Side-chain changes in a minibinder for deoxyribose-phosphate aldolase

The target is deoxyribose-phosphate aldolase from the TACK group: MGLPGADIMKLVDHTILKPYSTKEDVRRVFQEAVSFGCYSICVNPVYVSFARSLVDDAGANLRVCSVIDFPFGAMDTESRVEAIARAAANGADEVDIVAPITLVKSGRWAEVTRDLSRVVRAAHGEGLVIKVIVEDAYTTRDEKLKLYEIVATSGADFIKTGTGFEDREYASSIGNRPGAQADNVRLMAEVANKYNPSLGIKAAGGIRTLRQVQELLEASGRPPDPSKFRIGTSAAASIWRDVSSGRA

The starting binder has 72 residues: SSEEEADARQRRKLQEIFEFFLALFQKDGLDTEQLKAVYQFVASSGVVTDEAVKDAEQNMKALFNFKKKEQQ

In silico complex, binder last:
């Protein structure tokens, strides 16, 4: 592979989102993110201000990312907008919001469009980068195509594959696999290129190896530029080891 | 060539920065594993750019500041 290892690690949003994680886990992930040259640290909302203080006190070149309405996308639009404002006030640079999955599964596309327009406008009004998680594991192909188009035309900065917290039994019941899938990334890139070629793509869920990153990057058709392609993972150390040893 | 001379200059600069921070870490009894990882990662590159050296320096400084605060 021809990409320098530093170009790979700069695509990584290093993530700690499990509900049983603590400040000590955030400190560990912060140190790792700095050590590996990751783009961001991604933390639960209650830890945004703490992560901001770690970054600022250390003088780190690290963005602070958090999640909104994660992992279910089940809050009403007003609550989602308020959560975005709170993340910004607490010092986030970026937010990943889950699409309103229950409305998607209900086929209520006008409501999905209105919600996503509102949350994108709210995030941009706060100066945030916003990534919309489409939760690929929960949607049929027809639902994917419709949702991808809505996200691509919403003004969002990125479309993101999944939460990594998917119900595996449900996903299997509709013929899907959990985690980032290159075929889904390829499909979202096709839709994005038709409606908004500038839309970034973020892959998340089950990404642990350099080979997986390279396959997802290739499927996205995006350059290895953190404004156009990102990887969300809690396993940045594993990817870093692959990069450092020259393994794919 | 001038590219080889620039690469060699950047590698020397990186090493001097690393040795400076290594001395600070050791003086304060701070764990050096992550500091060494930052250095080795950049040093193992095929070409060490000015940007890579600047990024490495910032990361070494950030690690130092973070670990010092943890001691307090």
């Amino acid at each position: 592979m021809g990409l320098p290892g530093a170009d790979i690690m700069k695509l990584v949003d290093h993530t700690i989102l499990k509900p049983y994680s603590t400040k000590e886990d955030v400190r560990r992930v912060f140190q790792e993110a700095v050590s590996f040259g990751c783009y961001s640290i991604c933390v639960n909302p209650v830890y945004v201000s703490f992560a901001r203080s770690l970054v600022d006190d250390a003088g780190a070149n690290l963005r602070v990312c958090s999640v909104i309405d994660f992992p279910f996308g089940a809050m009403d639009t007003e609550s989602r907008v308020e959560a975005i404002a709170r993340a910004a006030a607490n010092g986030a640079d970026e937010v990943d919001i889950v699409a309103p999955i229950t409305l998607v599964k209900s086929g209520r596309w006008a409501e999905v469009t209105r919600d996503l327009s509102r949350v994108v406008r709210a995030a941009h009004g706060e100066g945030l980068v916003i990534k919309v998680i489409v939760e690929d594991a929960y949607t049929t192909r027809d639902e994917k195509l419709k949702l991808y188009e809505i996200v691509a035309t919403s003004g969002a900065d990125f479309i993101k594959t999944g939460t990594g917290f998917e119900d595996r039994e449900y996903a299997s019941s509709i013929g899907n696999r959990p985690g980032a899938q290159a075929d889904n990334v390829r499909l979202m890139a096709e839709v994005a290129n038709k409606y908004n070629p500038s839309l970034g793509i973020k892959a998340a869920g089950g990404i642990r190896t350099l080979r997986q990153v390279q396959e997802l990057l290739e499927a996205s058709g995006r350059p290895p530029d953190p404004s156009k392609f990102r990887i969300g993972t809690s396993a940045a150390a594993s990817i870093w080891r692959d990069v450092s040893s020259g393994r794919a | 060539s001038s590219e080889e001379e620039a690469d060699a200059r950047q590698r020397r600069k990186l090493q001097e920065i690393f040795e400076f921070f290594l001395a600070l870490f050791q003086k304060d009894g701070l764990d050096t594993e992550q500091l060494k990882a930052v250095y080795q990662f950049v040093a193992s590159s095929g070409v060490v750019t000015d940007e890579a050296v600047k990024d490495a320096e910032q990361n070494m400084k950030a690690l130092f500041n973070f670990k010092k605060k943890e001691q307090q």

All structures and binding outcomes described here are computed predictions, and none has been measured.

1. Binder Gln34, in helix 2, rests against target Gln31 and Ser35. Is predicted binding weaker or stronger with Gln34Lys? Much weaker, and the starting design remains the incumbent, the best design so far. The variant cannot be placed reliably on the target, so its contacts are unknown. A long, positively charged side chain may be a poor fit beside these neutral polar residues.

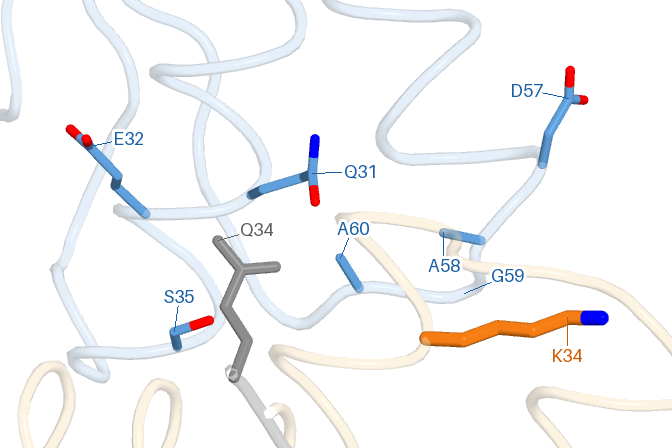
Gln34Lys overlaid on the earlier pose, with the old side chain gray, the new one orange and target residues, including Gln31 and Ser35, blue. The close-ups each come from a single predicted structure, whose polar contacts are dashed; the discussion ignores those that don't recur across predictions.

2. Binder Asp55, in helix 3, forms a salt bridge with target Lys10. Imagine a binder that differs from the incumbent only by Asp55Pro: how would its affinity compare? It is predicted to be far lower, and the change is dropped. No dependable bound structure emerges. Proline removes the charge and also lacks the backbone NH that a helix uses for hydrogen bonding, so a distorted helix 3 may matter more than the missing salt bridge.

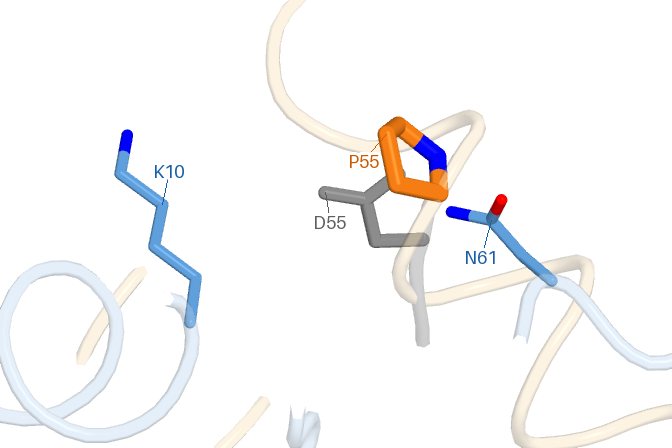
Asp55Pro, shown with target Lys10 and Asn61.

3. Binder Ala37, in helix 2, touches target Trp240. Which tag fits Ala37Trp: better, worse or tie? Worse in the prediction, by a wide margin, so the incumbent stands. The binder's position on the target becomes uncertain. Aromatic rings can stack well, but there is probably too little room for an indole where a methyl group already reaches the target.

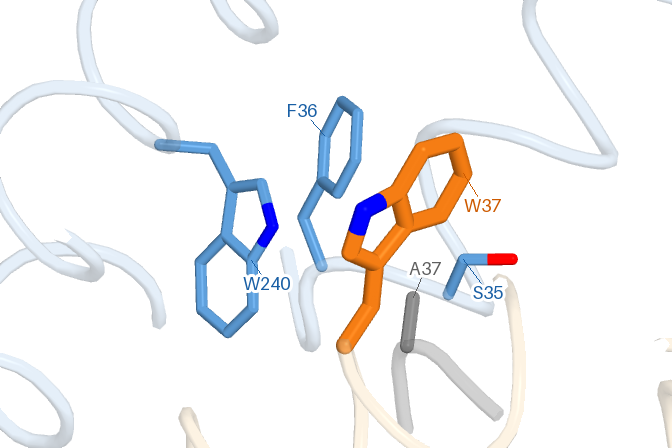
Ala37Trp, shown with target Ser35, Phe36 and Trp240.

4. Ala37Gln replaces the same binder alanine beside target Trp240. Is it a neutral change as far as binding goes? No, it is predicted to be beneficial, and this variant becomes the incumbent. Gln37 keeps the contact with Trp240, while binder Leu63 gains one with target Ser35. Glutamine is slender and flexible, so it may offer the ring more surface than alanine does without the rigid bulk of tryptophan.

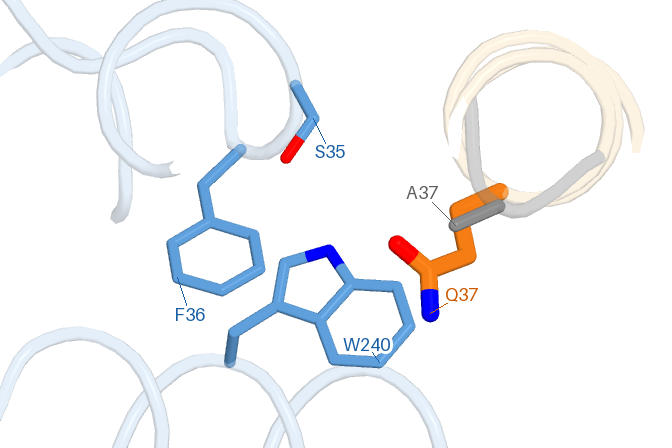
Ala37Gln, shown with target Ser35, Phe36 and Trp240.

5. Binder Glu70, in helix 3, only grazes target Arg27 and Gln31. Does Glu70Asp make modelled binding weaker or stronger? Far weaker, and Glu70 stays. The variant has no trustworthy placement. Aspartate keeps the charge but has less reach and is less favorable in a helix, either of which could contribute. The faint contacts at this position do not explain so large a loss.

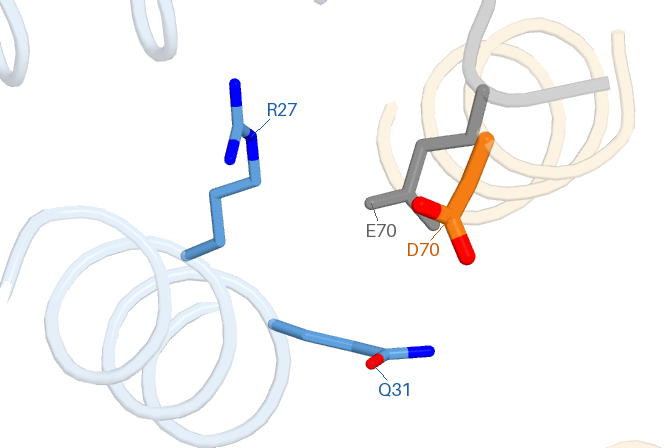
Glu70Asp, shown with target Arg27 and Gln31.

6. Binder Gln34 still lies against target Gln31 and Ser35. If Gln34Asn is the only difference from the incumbent, how does affinity compare? Predicted affinity is higher, and the new incumbent carries Asn34 along with Gln37. Asn34 stays against both target residues and now hydrogen bonds to them, although binder Leu63 loses its contact with Ser35. The likely advantage is a shorter polar side chain that fits more easily against the target helix. How much the hydrogen bonds themselves add cannot be told from this round.

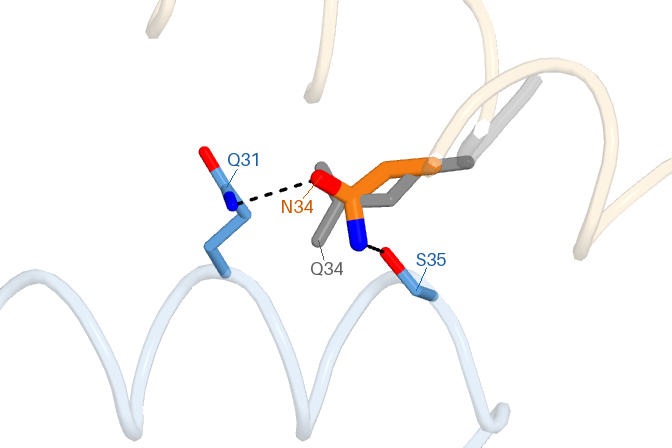
Gln34Asn, shown with target Gln31 and Ser35.

7. Binder Gln58, in helix 3, meets a target loop, hydrogen bonding to the backbone of Gly59 and leaning on Asn61. Is Gln58Leu better, worse or a tie? It is computed to be worse and is set aside. Leu58 merely brushes Asn61, and binder Phe66 loses touch with target Leu54. A leucine side chain cannot hydrogen bond to the loop, and losing that tether may loosen helix 3 farther along.

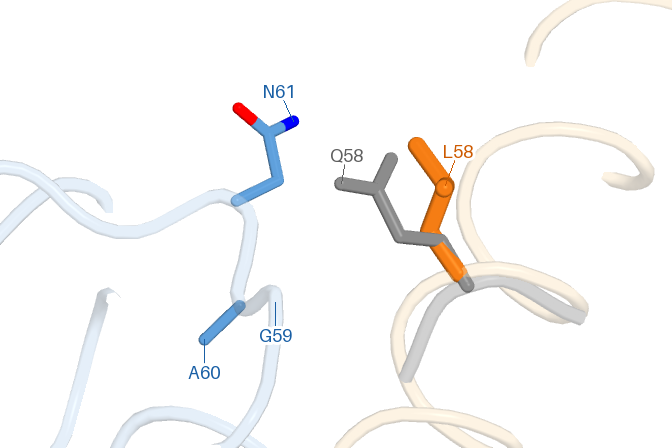
Gln58Leu, shown with target Gly59, Ala60 and Asn61.

8. Binder Ala62, in helix 3, nestles against target Ala58 and Ala60. Is Ala62Gln neutral for binding? No, it is predicted to be severely detrimental, and Ala62 is retained. No convincing complex is obtained. Contact between alanines implies that the two backbones pass close together, probably leaving no space for glutamine.

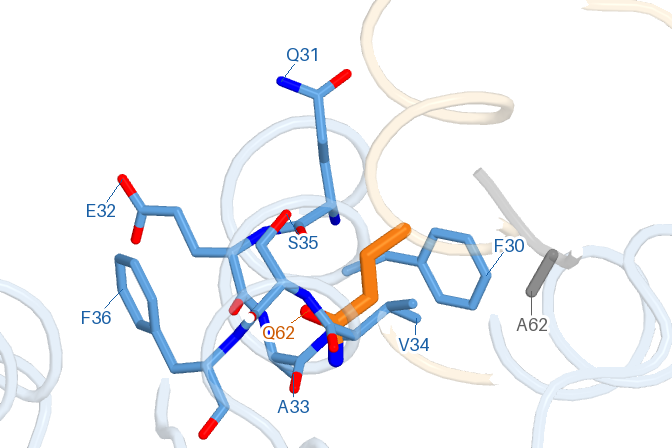
Ala62Gln overlaid on the earlier pose, with target residues including Phe30, Gln31, Val34 and Ser35.

9. Binder Phe41, in helix 2, contacts target Gly5, Ala6, Trp240, Val243 and Arg247, and its backbone hydrogen bonds to that arginine. Is binding expected to be weaker or stronger with Phe41Leu? Stronger, and Leu41 joins Asn34 and Gln37 in the incumbent. On the target, leucine keeps Gly5, Ala6 and Trp240, gives up Val243 and Arg247, and reaches Met9. Binder Gln40 also settles against target Trp240 and Ser244. A smaller, branched hydrophobic side chain may fit this nonpolar patch better and let helix 2 sit more snugly.

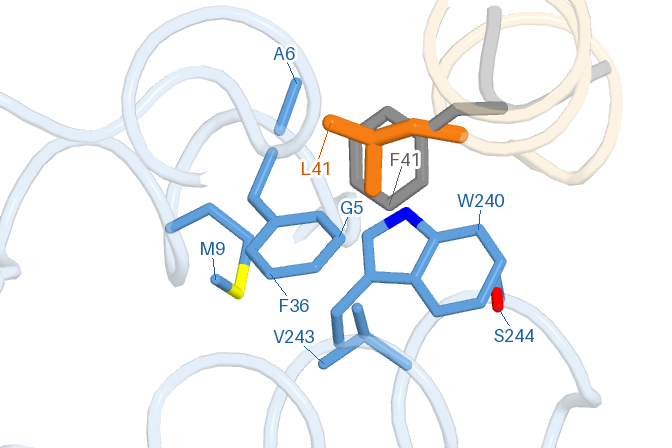
Phe41Leu, shown with target residues including Gly5, Ala6, Met9, Trp240 and Val243.

10. Binder Lys61, in helix 3, has only glancing contact with target Ala58. Picture the incumbent with Lys61Arg alone: what happens to affinity? It is predicted to be roughly unchanged, so the incumbent keeps Lys61. Arginine makes the same marginal contact. Exchanging one long, positive side chain for another at the edge of the interface probably alters little that the target meets.

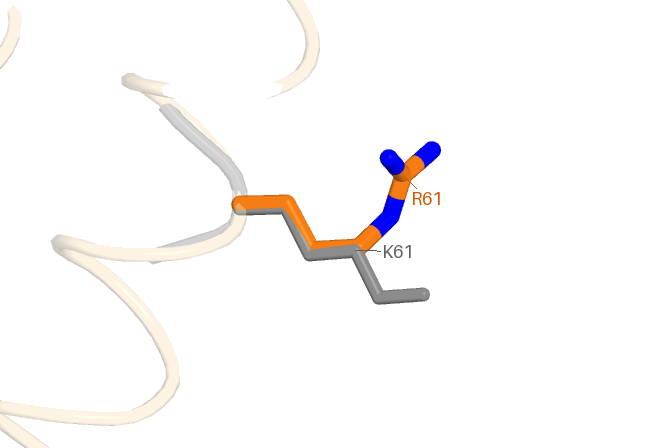
Lys61Arg, with no target residue near enough to be drawn.

11. Binder Asn34 touches and hydrogen bonds to target Gln31 and Ser35. Should Asn34Ser be tagged better, worse or tie? The prediction is a tie, and Asn34 stays. Ser34 touches Gln31 without the hydrogen bonds, and binder Leu63 regains contact with Ser35. Those bonds therefore seem dispensable. Compact size and polarity may be what counts here, perhaps with some compensation from Leu63.

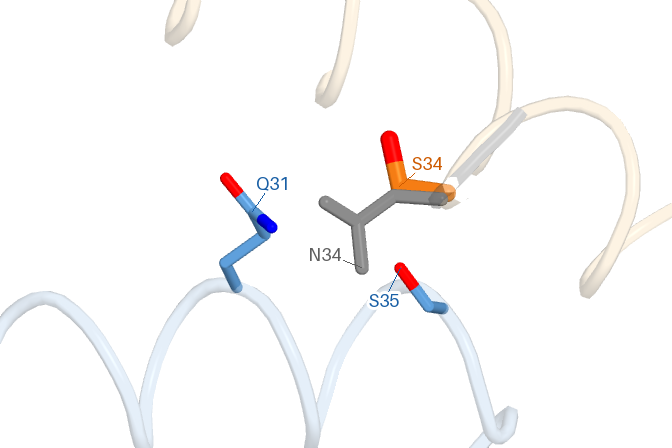
Asn34Ser, shown with target Gln31 and Ser35.

12. Binder Gly46 sits in a loop and makes no lasting contact with the target. Is Gly46Pro a neutral change? Yes, modelled binding is about the same, and the change is not carried forward. Pro46 has no steady partner either, and the loop appears to tolerate its rigidity. Binder Glu51 and Asp55 gain salt bridges with target Lys10, but without net benefit, perhaps because ion pairs open to water often add little.

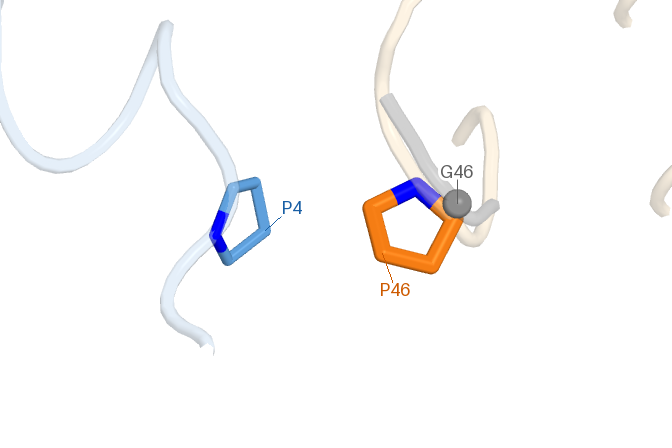
Gly46Pro, shown with target Pro4.

13. Ala62Tyr puts an aromatic ring where the binder's alanine meets target Ala58 and Ala60. Is the predicted interaction weaker or stronger? Much weaker, so the incumbent is unchanged. The binder no longer has a well-defined position on the target. Together with the glutamine result, this suggests that size is the obstacle, since neither a flexible amide nor a flat ring is accepted.

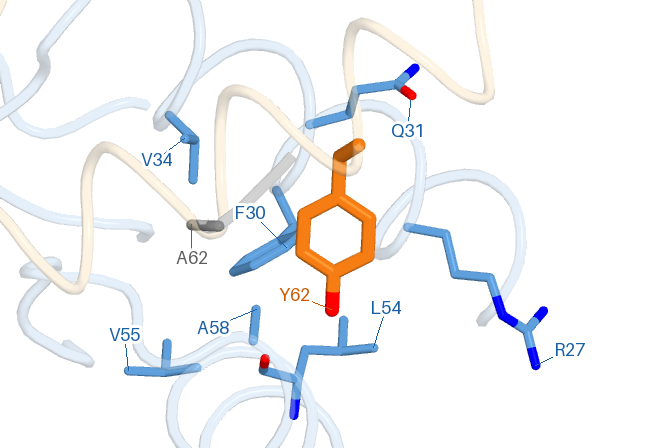
Ala62Tyr overlaid on the earlier pose, with target residues including Phe30, Val34, Leu54 and Ala58.

14. Binder Phe66, in helix 3, lies across target Arg27, Phe30, Gln31 and Leu54. Suppose a variant differs from the incumbent only by Phe66Ala: how does its affinity compare? Computed affinity is far lower, and Phe66 is kept. The bound arrangement is too uncertain to read contacts from. The ring probably anchors helix 3 between the target's helices, covering nonpolar surface that a methyl group cannot reach.

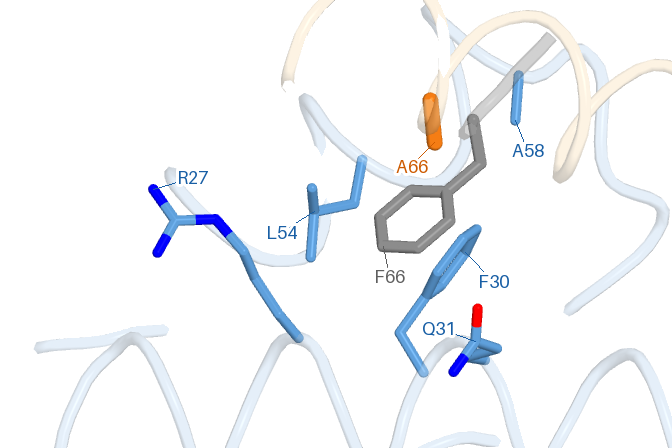
Phe66Ala overlaid on the earlier pose, with target Arg27, Phe30, Gln31, Leu54 and Ala58.

15. Asn34Leu removes the binder amide that hydrogen bonds to target Gln31 and Ser35. Does it rate as better, worse or a tie? Far worse in the prediction, and Asn34 remains. Leu34 still touches both residues, and its backbone hydrogen bonds to Ser35, but the bond to Gln31 is gone and binder Gln40 loses contact with target Ser244. Since serine manages without asparagine's hydrogen bonds, the likelier problem is added nonpolar bulk pressed against polar groups.

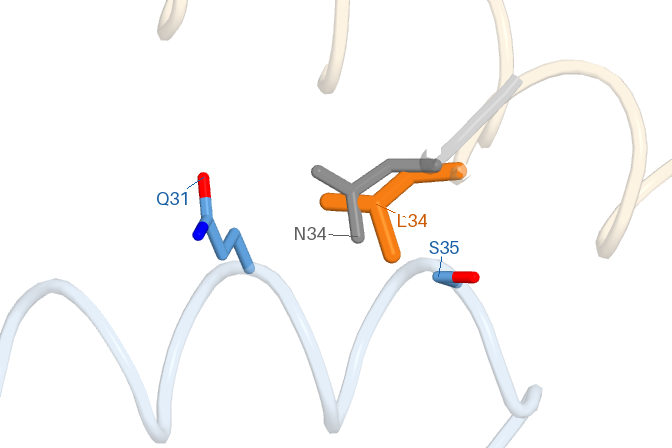
Asn34Leu, shown with target Gln31 and Ser35.

16. Binder Leu41 sits among target Gly5, Ala6, Met9 and Trp240. Does Leu41Glu leave binding unaffected? No, it is predicted to be highly detrimental, and Leu41 stays. Glu41 touches Met9 and hydrogen bonds to Trp240 and the backbone of Ala6, while binder Asn34 loses its hydrogen bond to target Gln31. The new bonds probably cannot repay the lost hydrophobic packing and the cost of stripping water from a charged group.

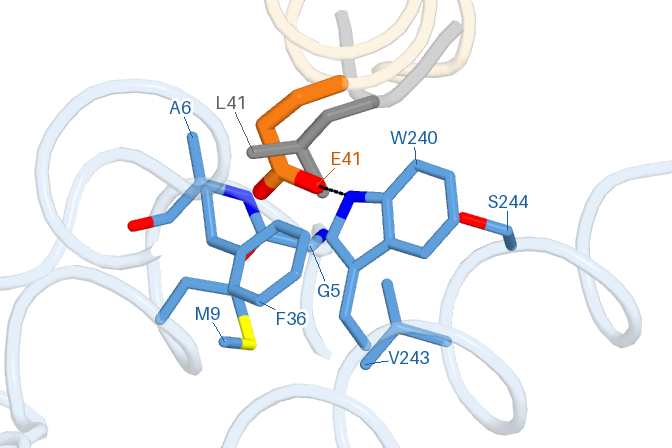
Leu41Glu, shown with target residues including Gly5, Ala6, Met9 and Trp240.

17. Phe66Met swaps the binder ring that contacts target Arg27, Phe30, Gln31 and Leu54 for a flexible nonpolar chain. Is modelled binding weaker or stronger? Far weaker, and the change is discarded. Met66 holds on to Phe30 and Gln31 but no longer meets Arg27 or Leu54. Read alongside the alanine result, this suggests that being nonpolar is not enough and that the site favors the breadth and rigidity of a ring.

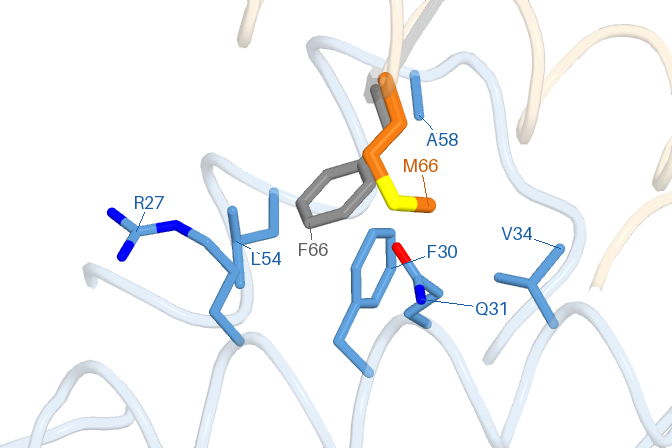
Phe66Met, shown with target residues including Arg27, Phe30, Gln31 and Leu54.

18. With Asn34 and Leu41 now in the binder, its Glu70 just skims target Arg27. How would affinity compare if Glu70Asp were made in this incumbent? It is again predicted to be far lower, and Glu70 is retained. As before, no reliable complex results. The repeat suggests a need for glutamate's length or its preference for helices, but the contacts still leave the size of the effect unexplained.

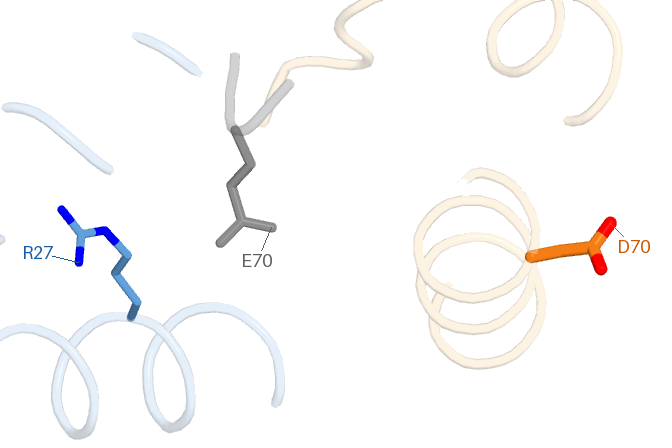
Glu70Asp overlaid on the earlier pose, with target Arg27.

The best design overall is the incumbent from round 9, Gln34Asn/Ala37Gln/Phe41Leu. It is predicted to bind far better than the starting design, and its interface is modelled with confidence.

Its sequence is: SSEEEADARQRRKLQEIFEFFLALFQKDGLDTENLKQVYQLVASSGVVTDEAVKDAEQNMKALFNFKKKEQQ

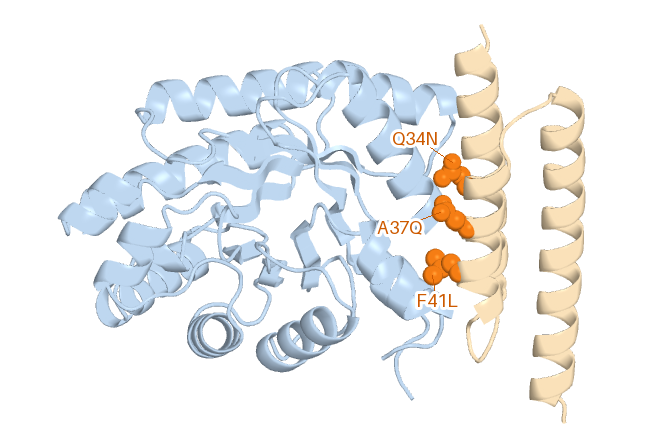
The whole final complex, with the target pale blue, the binder pale orange and the side chains of Gln34Asn/Ala37Gln/Phe41Leu as orange spheres.

The predictions favor a binder that meets this target through helices 2 and 3. On helix 2, position 34 does best with a compact polar side chain, asparagine or serine, facing target Gln31 and Ser35. Binder position 37 favors glutamine against target Trp240, and binder position 41 favors leucine in the nonpolar patch around target Ala6, Met9 and Trp240.

On helix 3, the predictions favor a hydrogen-bonding glutamine at 58 for the backbone of target Gly59, a small alanine at 62 against target Ala58 and Ala60, and phenylalanine at 66 across target Arg27, Phe30, Gln31 and Leu54. They also prefer glutamate at 70, despite its slight contact. Binder Asn59, Asn65 and Lys67 add hydrogen bonds, and binder Lys69 forms a salt bridge with target Asp57, but no round tests their importance.

The binder changes to avoid, according to the predictions, are lysine or leucine at 34, tryptophan at 37, a negative charge at 41, proline at 55, leucine at 58, large side chains at 62, loss of the ring at 66 and aspartate at 70. Peripheral positions 46 and 61 accept the changes tried, with no predicted gain.